The target is a protein adenylyltransferase from Methanoculleus.

Target sequence: MAARTQCEEKSIFVTRLEAVLPLLRERFGVTKIGIFGSTARGDDWPESDVDVLVELSPDHLTFRNFMALADFLEELYGRKVDLLTVGGLDPLIQQDVEGEVVWCEA

Starting antibody Fv, numbered sequentially along each chain: VH: QVQLQESGPGLVKPSETLSLTCSISGVSISEVDWSWIRQSPGKGLEWIGYIQDTGRIYYNPSLKSRLTISVDTSKNQFSLKITSVTAADTAVYYCASNKDSDDSYFEYWGQGTPVTVSS VL: EIVLTQSPATLSVSPGGRASLSCRASQSANSGVSWYQQKPGQAPRLVIYGNTVLATDISPRFSGSRSGTDFNLTISRMQSGDFAVYFCQQFYRYTLTFGQGTKLEIK

Here is the predicted structure of the unmutated complex.
């Protein structure tokens, strides 16, 4: 069974994100995006924050674009989003987060 | 060309509200993003929040509950209110702008206005 | 939460000399680092943005560089107007953060 295949039930959070991936690339300069934390593990509650990990192209790595992307994702999910860049991960938790993250596939 | 000028009272009593205005000339307030930044001996330079050219407002999460930023486009001004001030709010307050849509740095600064919080 | 730590706190340099100021981020920066010069009684003035790009009307004696989470500002052939306090700055997630400053003073 290949990882992240249609044989396994994908999280609704990943599925919604993949549906807008072309827009994320074009409008926000997203080069890589994924879900981690409780929503990635499937043990979230109905009002849990959605933890999102992103890489942005250098020309799009601006405070304005980061804040606009966070707002877009909160609109997409209808709940709070905790948005992080890969470069912004705390070194102490970086390996744990990167090992947990479910990346969207194009 | 772009000019920013802070104004407001220099002395505010503890527990009261600090109110400041930034007057802008040389560009419309709707064309760029505008920030409030303060500088104190205790915390150095600290970003307070900003308003985007779209009217969207963001606050420093550590201060958010006490902050209000507002804009008056007809006067080309934006303002800052901080409620329930303490001595920790004593600082020089600056308004500052970012270049175009890249708001990661501040190209234009006002002269700064000192505010002391004291009984 | 990110901390920008500048070193040294004070740097003494002779006129005509070369200064190298360090800024270290506790975590990787989301954006490039910016550098500001501040003289007594004045607002900060942008010197460098995007790690290496000179701001408007800034002498090419100023240069910036990055290595991982370490960022440097270098000033060649120090002139009297270069003695000031210098701050680095970047954004991290939902906030913009400044370093505590390095005072560059005449030796």
């Amino acid at each position: 069974m290949a990882a992240r295949t249609q044989c396994e039930e994908k999280s609704i959070f990943v599925t919604r994100l993949e549906a807008v991936l072309p827009l994320l690339r074009e409008r926000f300069g997203v080069t890589k995006i994924g879900i981690f934390g409780s929503t990635a593990r499937g043990d979230d509650w109905p009002e849990s924050d959605v933890d999102v990990l992103v890489e942005l192209s250098p020309d799009h790595l601006t405070f304005r674009n980061f804040m606009a992307l966070a707002d877009f994702l909160e609109e997409l999910y209808g709940r709070k989003v905790d948005l992080l860049t890969v470069g912004g991960l705390d070194p102490l938790i970086q390996q744990d987060v990167e090992g947990e993250v479910v990346w969207c596939e194009a | 060309q772009v000019q920013l000028q802070e104004s407001g009272p220099g002395l505010v009593k503890p527990s009261e509200t600090l109110s400041l205005t930034c007057s802008i000339s040389g560009v419309s307030i709707s064309e760029v993003d505008w920030s409030w930044i303060r500088q104190s001996p205790g915390k150095g330079l600290e970003w307070i929040g900003y308003i985007q050219d779209t009217g969207r407002i963001y606050y420093n999460p550590s201060l958010k509950s006490r902050l209000t930023i507002s804009v008056d486009t007809s006067k080309n001004q934006f303002s800052l209110k901080i409620t329930s001030v303490t001595a920790a709010d004593t600082a020089v307050y600056y308004c500052a702008s970012n270049k175009d849509s890249d708001d990661s740095y501040f190209e234009y600064w006002g002269q700064g206005t000192p505010v002391t919080v004291s009984s | 939460e990110i901390v920008l730590t500048q070193s040294p706190a004070t740097l003494s340099v002779s006129p005509g000399g070369r200064a190298s100021l360090s800024c270290r981020a506790s975590q990787s920066a989301n954006s490039g680092v910016s550098w500001y010069q501040q003289k007594p009684g004045q607002a900060p003035r942008l010197v460098i943005y995007g790690n290496t790009v000179l701001a408007t009307d800034i002498s090419p004696r100023f240069s910036g560089s990055r290595s991982g989470t370490d960022f440097n500002l270098t000033i060649s052939r120090m002139q009297s107007g270069d003695f000031a306090v210098y701050f680095c700055q970047q954004f991290y997630r939902y906030t913009l953060t400044f370093g505590q400053g390095t005072k560059l003073e005449i030796k």

All structures are computed, and whether a replacement strengthens or weakens binding is likewise a prediction rather than a measurement.

With light-chain Tyr94Val, the binder is predicted to fall far below the template, meaning the best design so far. Tyr94 rests against target Phe66, Met67 and Ala70 and hydrogen-bonds to the backbone of Val81 and Leu83. The variant has no reliable modelled pose, but valine plausibly lacks the reach and the hydroxyl needed to bridge this helix and strand.

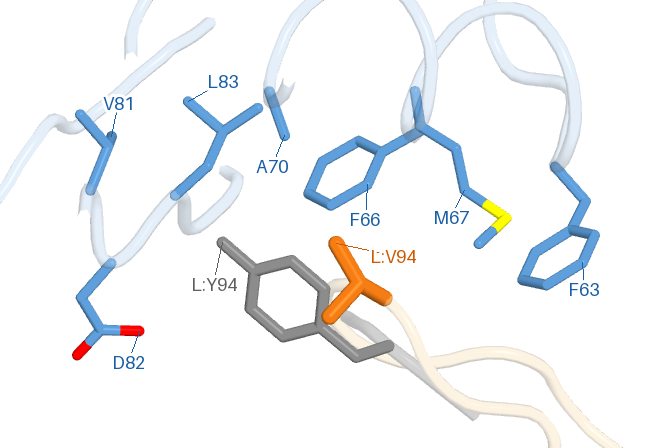
Light-chain Tyr94Val near target Phe66, Met67, Ala70, Val81 and Leu83, with the old side chain gray, the new one orange and target residues blue. Each close-up shows one of several predicted models, with close polar atoms joined by dashes; a bond that most other predictions lack is treated as absent in the text.

The sequence containing heavy-chain Tyr58Asp and light-chain Leu96Tyr is expected to bind much more loosely. Tyr58 lies against target Met67 and Asp71 and hydrogen-bonds to the latter, while Leu96 touches target Phe63. No convincing complex emerges. Aspartate may repel Asp71, and tyrosine may crowd Phe63, but the two effects cannot be separated.

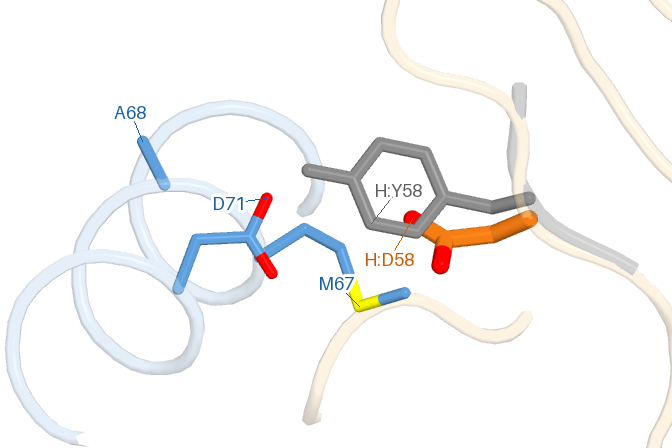
Heavy-chain Tyr58Asp, laid onto the earlier design's pose, near target Met67, Ala68 and Asp71.

Grafting heavy-chain Ser101Asn onto the template improves its predicted grip. Both side chains only graze target Arg64, so direct contact explains little. Next door in CDR-H3, however, Asp102 gains a backbone-to-backbone hydrogen bond with Arg64, while heavy-chain Gln52 loses its contact there. Asparagine may favor a loop shape that fits the target better. This variant becomes the template.

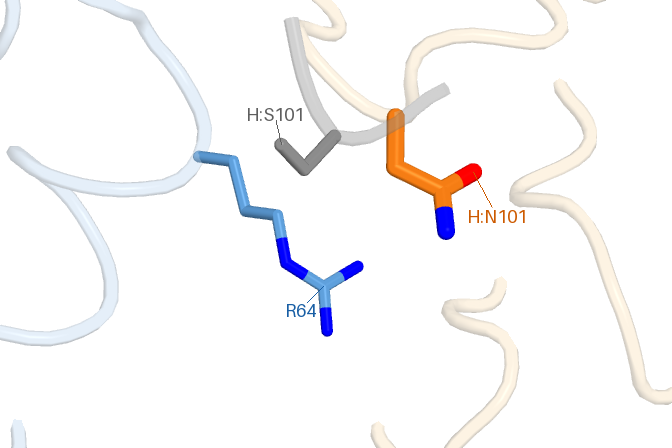
Heavy-chain Ser101Asn beside target Arg64.

Following heavy-chain Tyr58Thr, computed binding is sharply reduced. The variant cannot be placed on the target with confidence. Threonine keeps a hydroxyl, but on a side chain probably too short to cover target Met67 and reach Asp71 as tyrosine does.

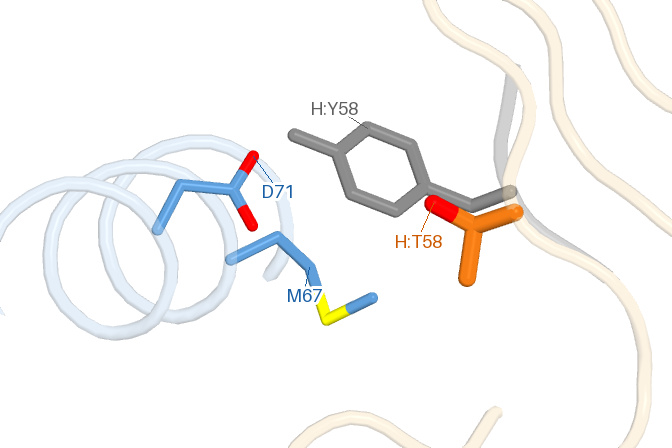
Heavy-chain Tyr58Thr, laid onto the earlier design's pose, near target Met67 and Asp71.

For light-chain Phe91Leu, the predicted effect is strongly unfavorable. Phe91, in CDR-L3, nestles against target Leu61, Thr62, Phe63 and Phe66. The leucine variant yields no dependable pose, which suggests that hydrophobicity alone is insufficient and that this patch prefers a broad, flat ring.

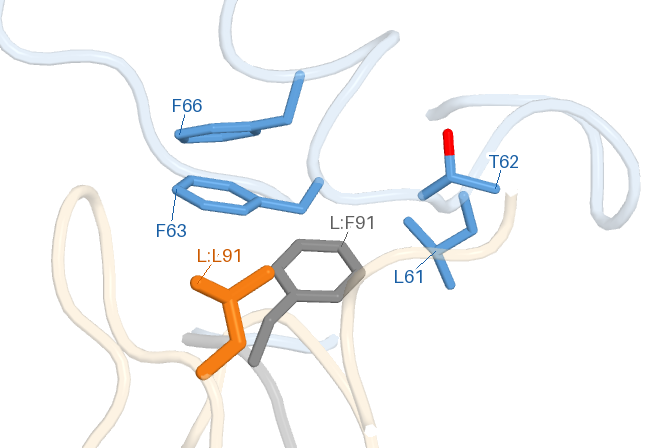
Light-chain Phe91Leu among target Leu61, Thr62, Phe63 and Phe66.

As long as heavy-chain Tyr58Phe is included, the binder is expected to underperform the template. The ring still meets target Met67, but contact with Asp71, including the hydrogen bond, disappears, and CDR-H3 rearranges its bonds to target Arg64. Only the hydroxyl has been removed, so it appears to matter. The loss is smaller than with threonine, suggesting that the ring contributes too.

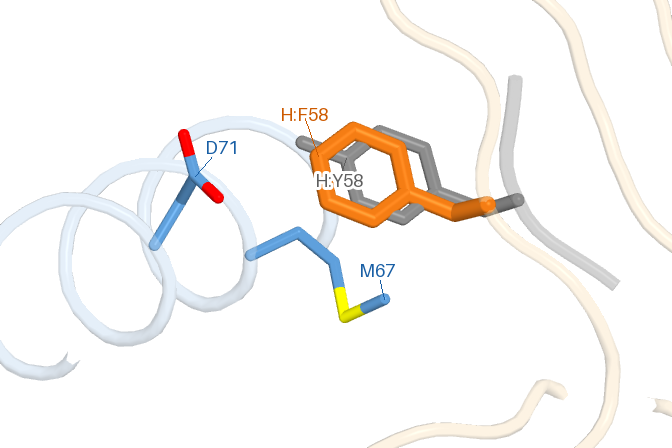
Heavy-chain Tyr58Phe beside target Met67 and Asp71.

The sequence containing heavy-chain Arg56Lys and light-chain Arg93Gly is predicted to bind more tightly. Lysine preserves the salt bridge to target Asp71. Glycine gives up Arg93's salt bridge to target Asp82 and its packing against Phe66 and Leu84. Meanwhile, in CDR-L1, Gln27 gains packing and a hydrogen bond at target Gly88, and Ser28 pairs its backbone with that of Gly87. Removing a bulky side chain may let the light chain settle better, although neither replacement can be credited alone. Both are carried into the new template.

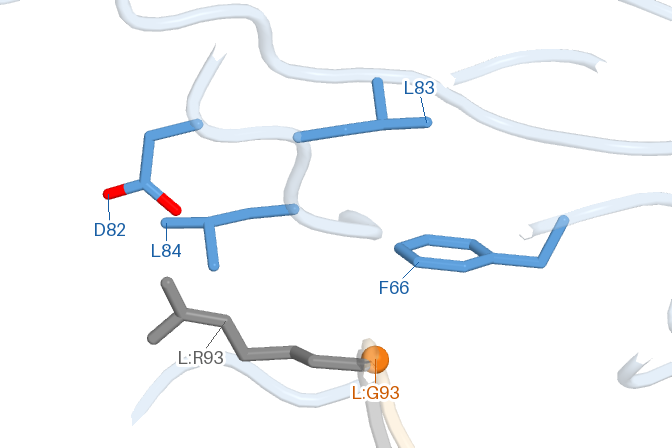
Light-chain Arg93Gly near target Phe66, Asp82, Leu83 and Leu84.

Adding heavy-chain Asp53Gly and Asp103Glu greatly loosens the modelled grip. In the template, both aspartates form salt bridges with target Arg64, and Asp103 also leans on Phe63. Neither new residue holds a steady contact, and heavy-chain Asp102 loses its backbone bonds to Phe63 and Arg64. Dismantling the acidic cluster around Arg64 is a likely cause, though this pair does not show each replacement's share.

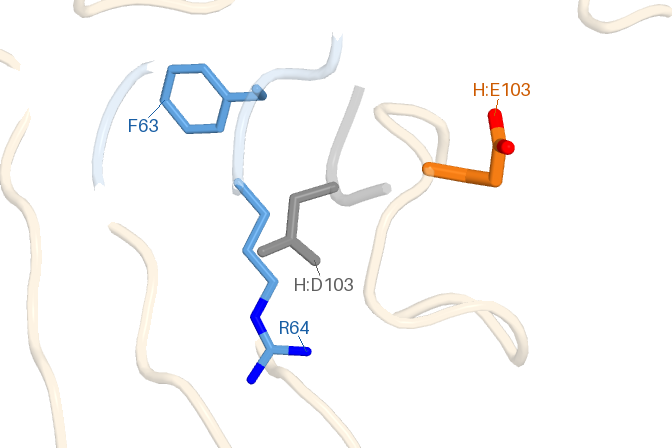
Heavy-chain Asp103Glu near target Phe63 and Arg64.

Following heavy-chain Ser104Arg and light-chain Gly93Arg, predicted binding drops steeply. The restored Arg93 recovers its contacts with target Phe66, Leu84 and Asp82. Arg104 touches target Thr62 but lacks serine's hydrogen bond to the Phe63 backbone. Heavy-chain Asp102 also loses its backbone bonds, and Asp103 its salt bridge. Either arginine could be responsible, and regaining one salt bridge evidently does not compensate for an unsettled CDR-H3.

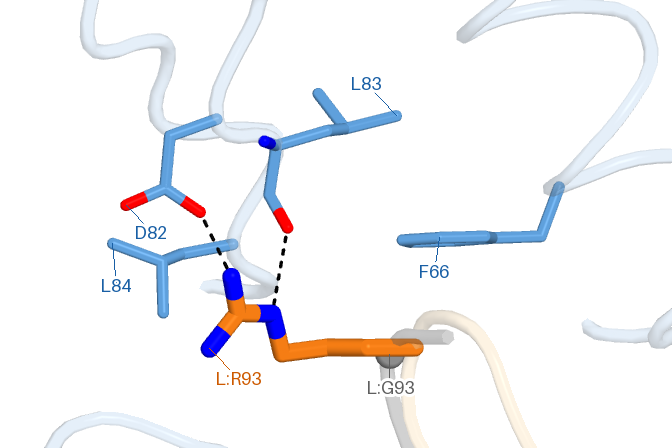
Light-chain Gly93Arg near target Phe66, Asp82, Leu83 and Leu84.

For heavy-chain Ser104Gly with light-chain Ser28Asp, the computed verdict is unfavorable. Glycine cannot supply serine's side-chain hydrogen bond to target Phe63, and Asp28 merely brushes target Gly87 and Gly88, where Ser28 pairs backbone to backbone. Heavy-chain Asp103 gains hydrogen bonds to the target backbone, but Asp102 loses its own. Two loops are disturbed at once, so the cost cannot be assigned to either.

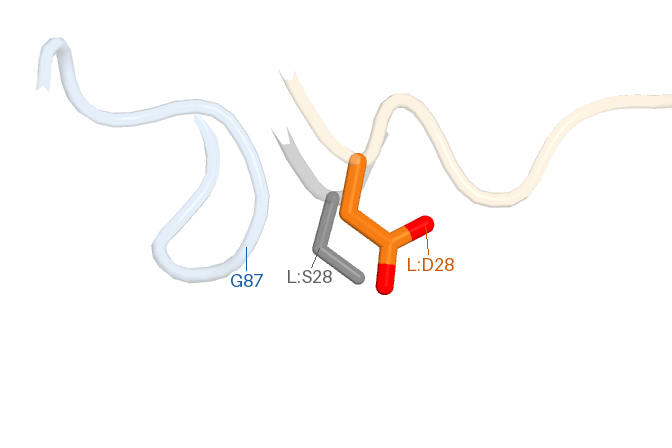
Light-chain Ser28Asp beside target Gly87.

With heavy-chain Tyr50Phe and Asp102Gly, the binder is expected to trail the template badly. Phe50 still contacts target Phe63, as tyrosine does. Gly102 retains only a glancing contact with target Thr62 and loses the backbone bonds to Phe63 and Arg64, while heavy-chain Asp103 loses its salt bridge. Glycine can make backbone bonds, so added loop flexibility is a possible explanation, but a contribution from Phe50 is not excluded.

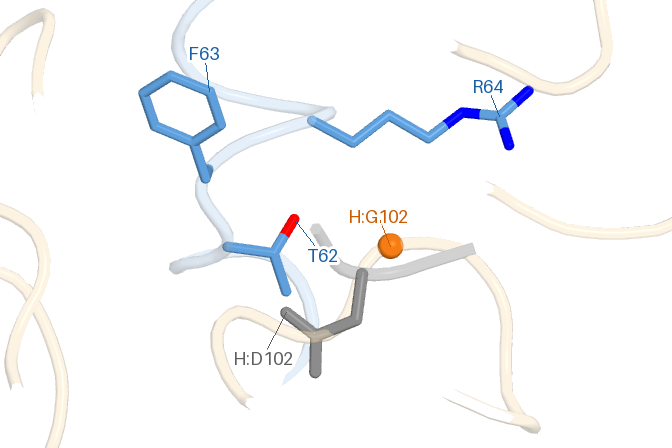
Heavy-chain Asp102Gly near target Thr62, Phe63 and Arg64.

The sequence containing heavy-chain Tyr58Pro is predicted to hold the target far more weakly. Proline still touches target Met67 but offers nothing to Asp71, and important CDR-H3 bonds to Phe63 and Arg64 are lost. Besides lacking the aromatic ring and hydroxyl, proline constrains the backbone and may distort CDR-H2.

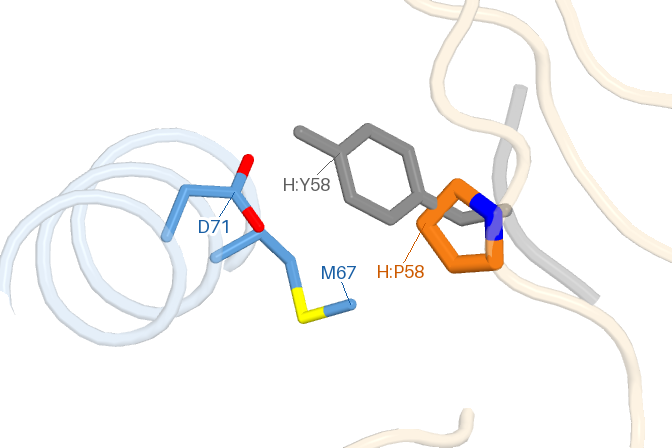
Heavy-chain Tyr58Pro beside target Met67 and Asp71.

Grafting heavy-chain Tyr58Leu and Asp102Ile onto the template severely weakens its computed grip. No trustworthy pose is available to explain the result. Leucine cannot hydrogen-bond to target Asp71, and branched isoleucine may hinder the backbone approach to Phe63 and Arg64. Either could account for the loss.

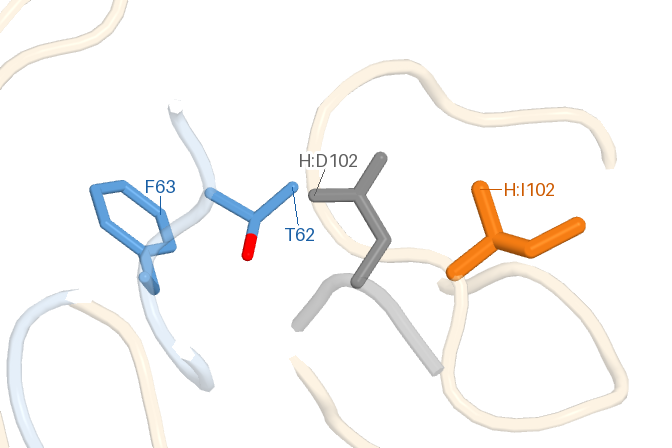
Heavy-chain Asp102Ile near target Thr62 and Phe63.

Following light-chain Tyr94Lys, modelled binding is greatly diminished. Lysine keeps contact with target Met67 and forms salt bridges with Asp71 and Glu74. It abandons tyrosine's packing against Phe66, Ala70 and Leu83 and its hydrogen bonds to the strand, and CDR-H3 loses bonds as well. Together with the valine result, this suggests that the site needs a long aromatic side chain with a polar tip, for which surface charge pairs are a poor substitute.

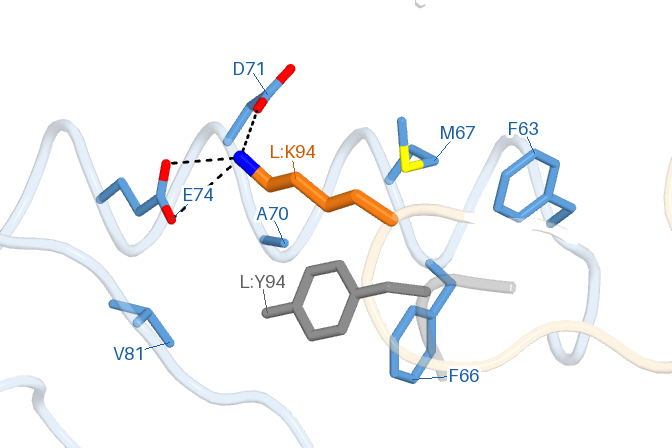
Light-chain Tyr94Lys near target Phe66, Met67, Ala70, Asp71, Glu74 and Val81.

For heavy-chain Asp103Glu on its own, the prediction is strongly unfavorable. Glutamate has the same charge but keeps neither the salt bridge to target Arg64 nor the packing against Phe63, and neighboring Asp102 loses its backbone bonds. One extra methylene apparently spoils the geometry. This replacement is enough to explain the earlier loss alongside Asp53Gly, leaving the importance of heavy-chain Asp53 unresolved.

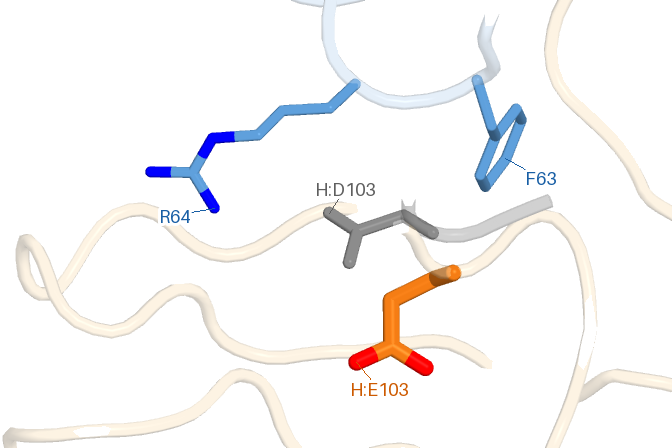
Heavy-chain Asp103Glu near target Phe63 and Arg64.

As long as heavy-chain Tyr50Glu and light-chain Phe91Tyr are included, the binder is expected to lag far behind the template. Glu50 still touches target Phe63, and Tyr91 still meets Leu61, Thr62 and Phe63, so the local contacts do not explain the outcome. CDR-H3, however, loses the Asp102 backbone bonds and the Asp103 salt bridge. A charge or an extra hydroxyl beside this hydrophobic patch may be costly, but neither is isolated here.

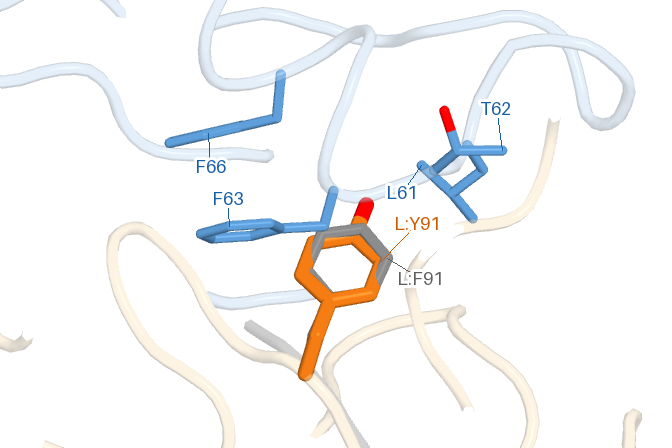
Light-chain Phe91Tyr among target Leu61, Thr62, Phe63 and Phe66.

The best design overall carries heavy-chain Arg56Lys and Ser101Asn with light-chain Arg93Gly. It has a confidently modelled interface and is predicted to bind far better than the starting antibody.

Final sequence: VH: QVQLQESGPGLVKPSETLSLTCSISGVSISEVDWSWIRQSPGKGLEWIGYIQDTGKIYYNPSLKSRLTISVDTSKNQFSLKITSVTAADTAVYYCASNKDNDDSYFEYWGQGTPVTVSS VL: EIVLTQSPATLSVSPGGRASLSCRASQSANSGVSWYQQKPGQAPRLVIYGNTVLATDISPRFSGSRSGTDFNLTISRMQSGDFAVYFCQQFYGYTLTFGQGTKLEIK

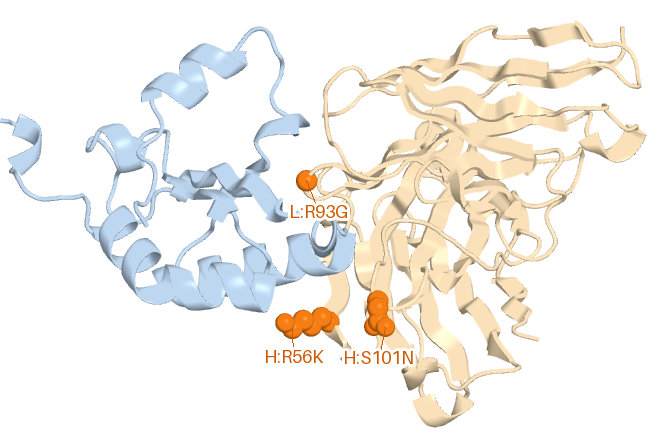
The final complex, with the target pale blue, the binder pale orange and the side chains that differ from the start as orange spheres.

The predictions favor a binder that surrounds target Phe63 with aromatic and hydrophobic side chains, here heavy-chain Trp47 and Tyr50 and light-chain Phe91 and Leu96. They favor tyrosine at light-chain 94, reaching from the target helix to the Val81 and Leu83 backbone, and at heavy-chain 58, covering Met67 and bonding to Asp71. A positive side chain at heavy-chain 56 also pairs with Asp71.

Target Arg64 is met by heavy-chain aspartates 33, 53 and 103, with the short side chain specifically preferred at 103. The favored CDR-H3 has Asn101, Asp102 and Ser104 and bonds closely to the target backbone. On the light chain, the best model combines Gly93 with Gln27 and Ser28 lying against target Gly87 and Gly88.

The predictions argue against replacing the anchoring rings at heavy-chain 58 and light-chain 91 and 94 with nonaromatic residues, removing the Tyr58 hydroxyl, lengthening Asp103, or gaining salt bridges at the expense of packing and backbone hydrogen bonds.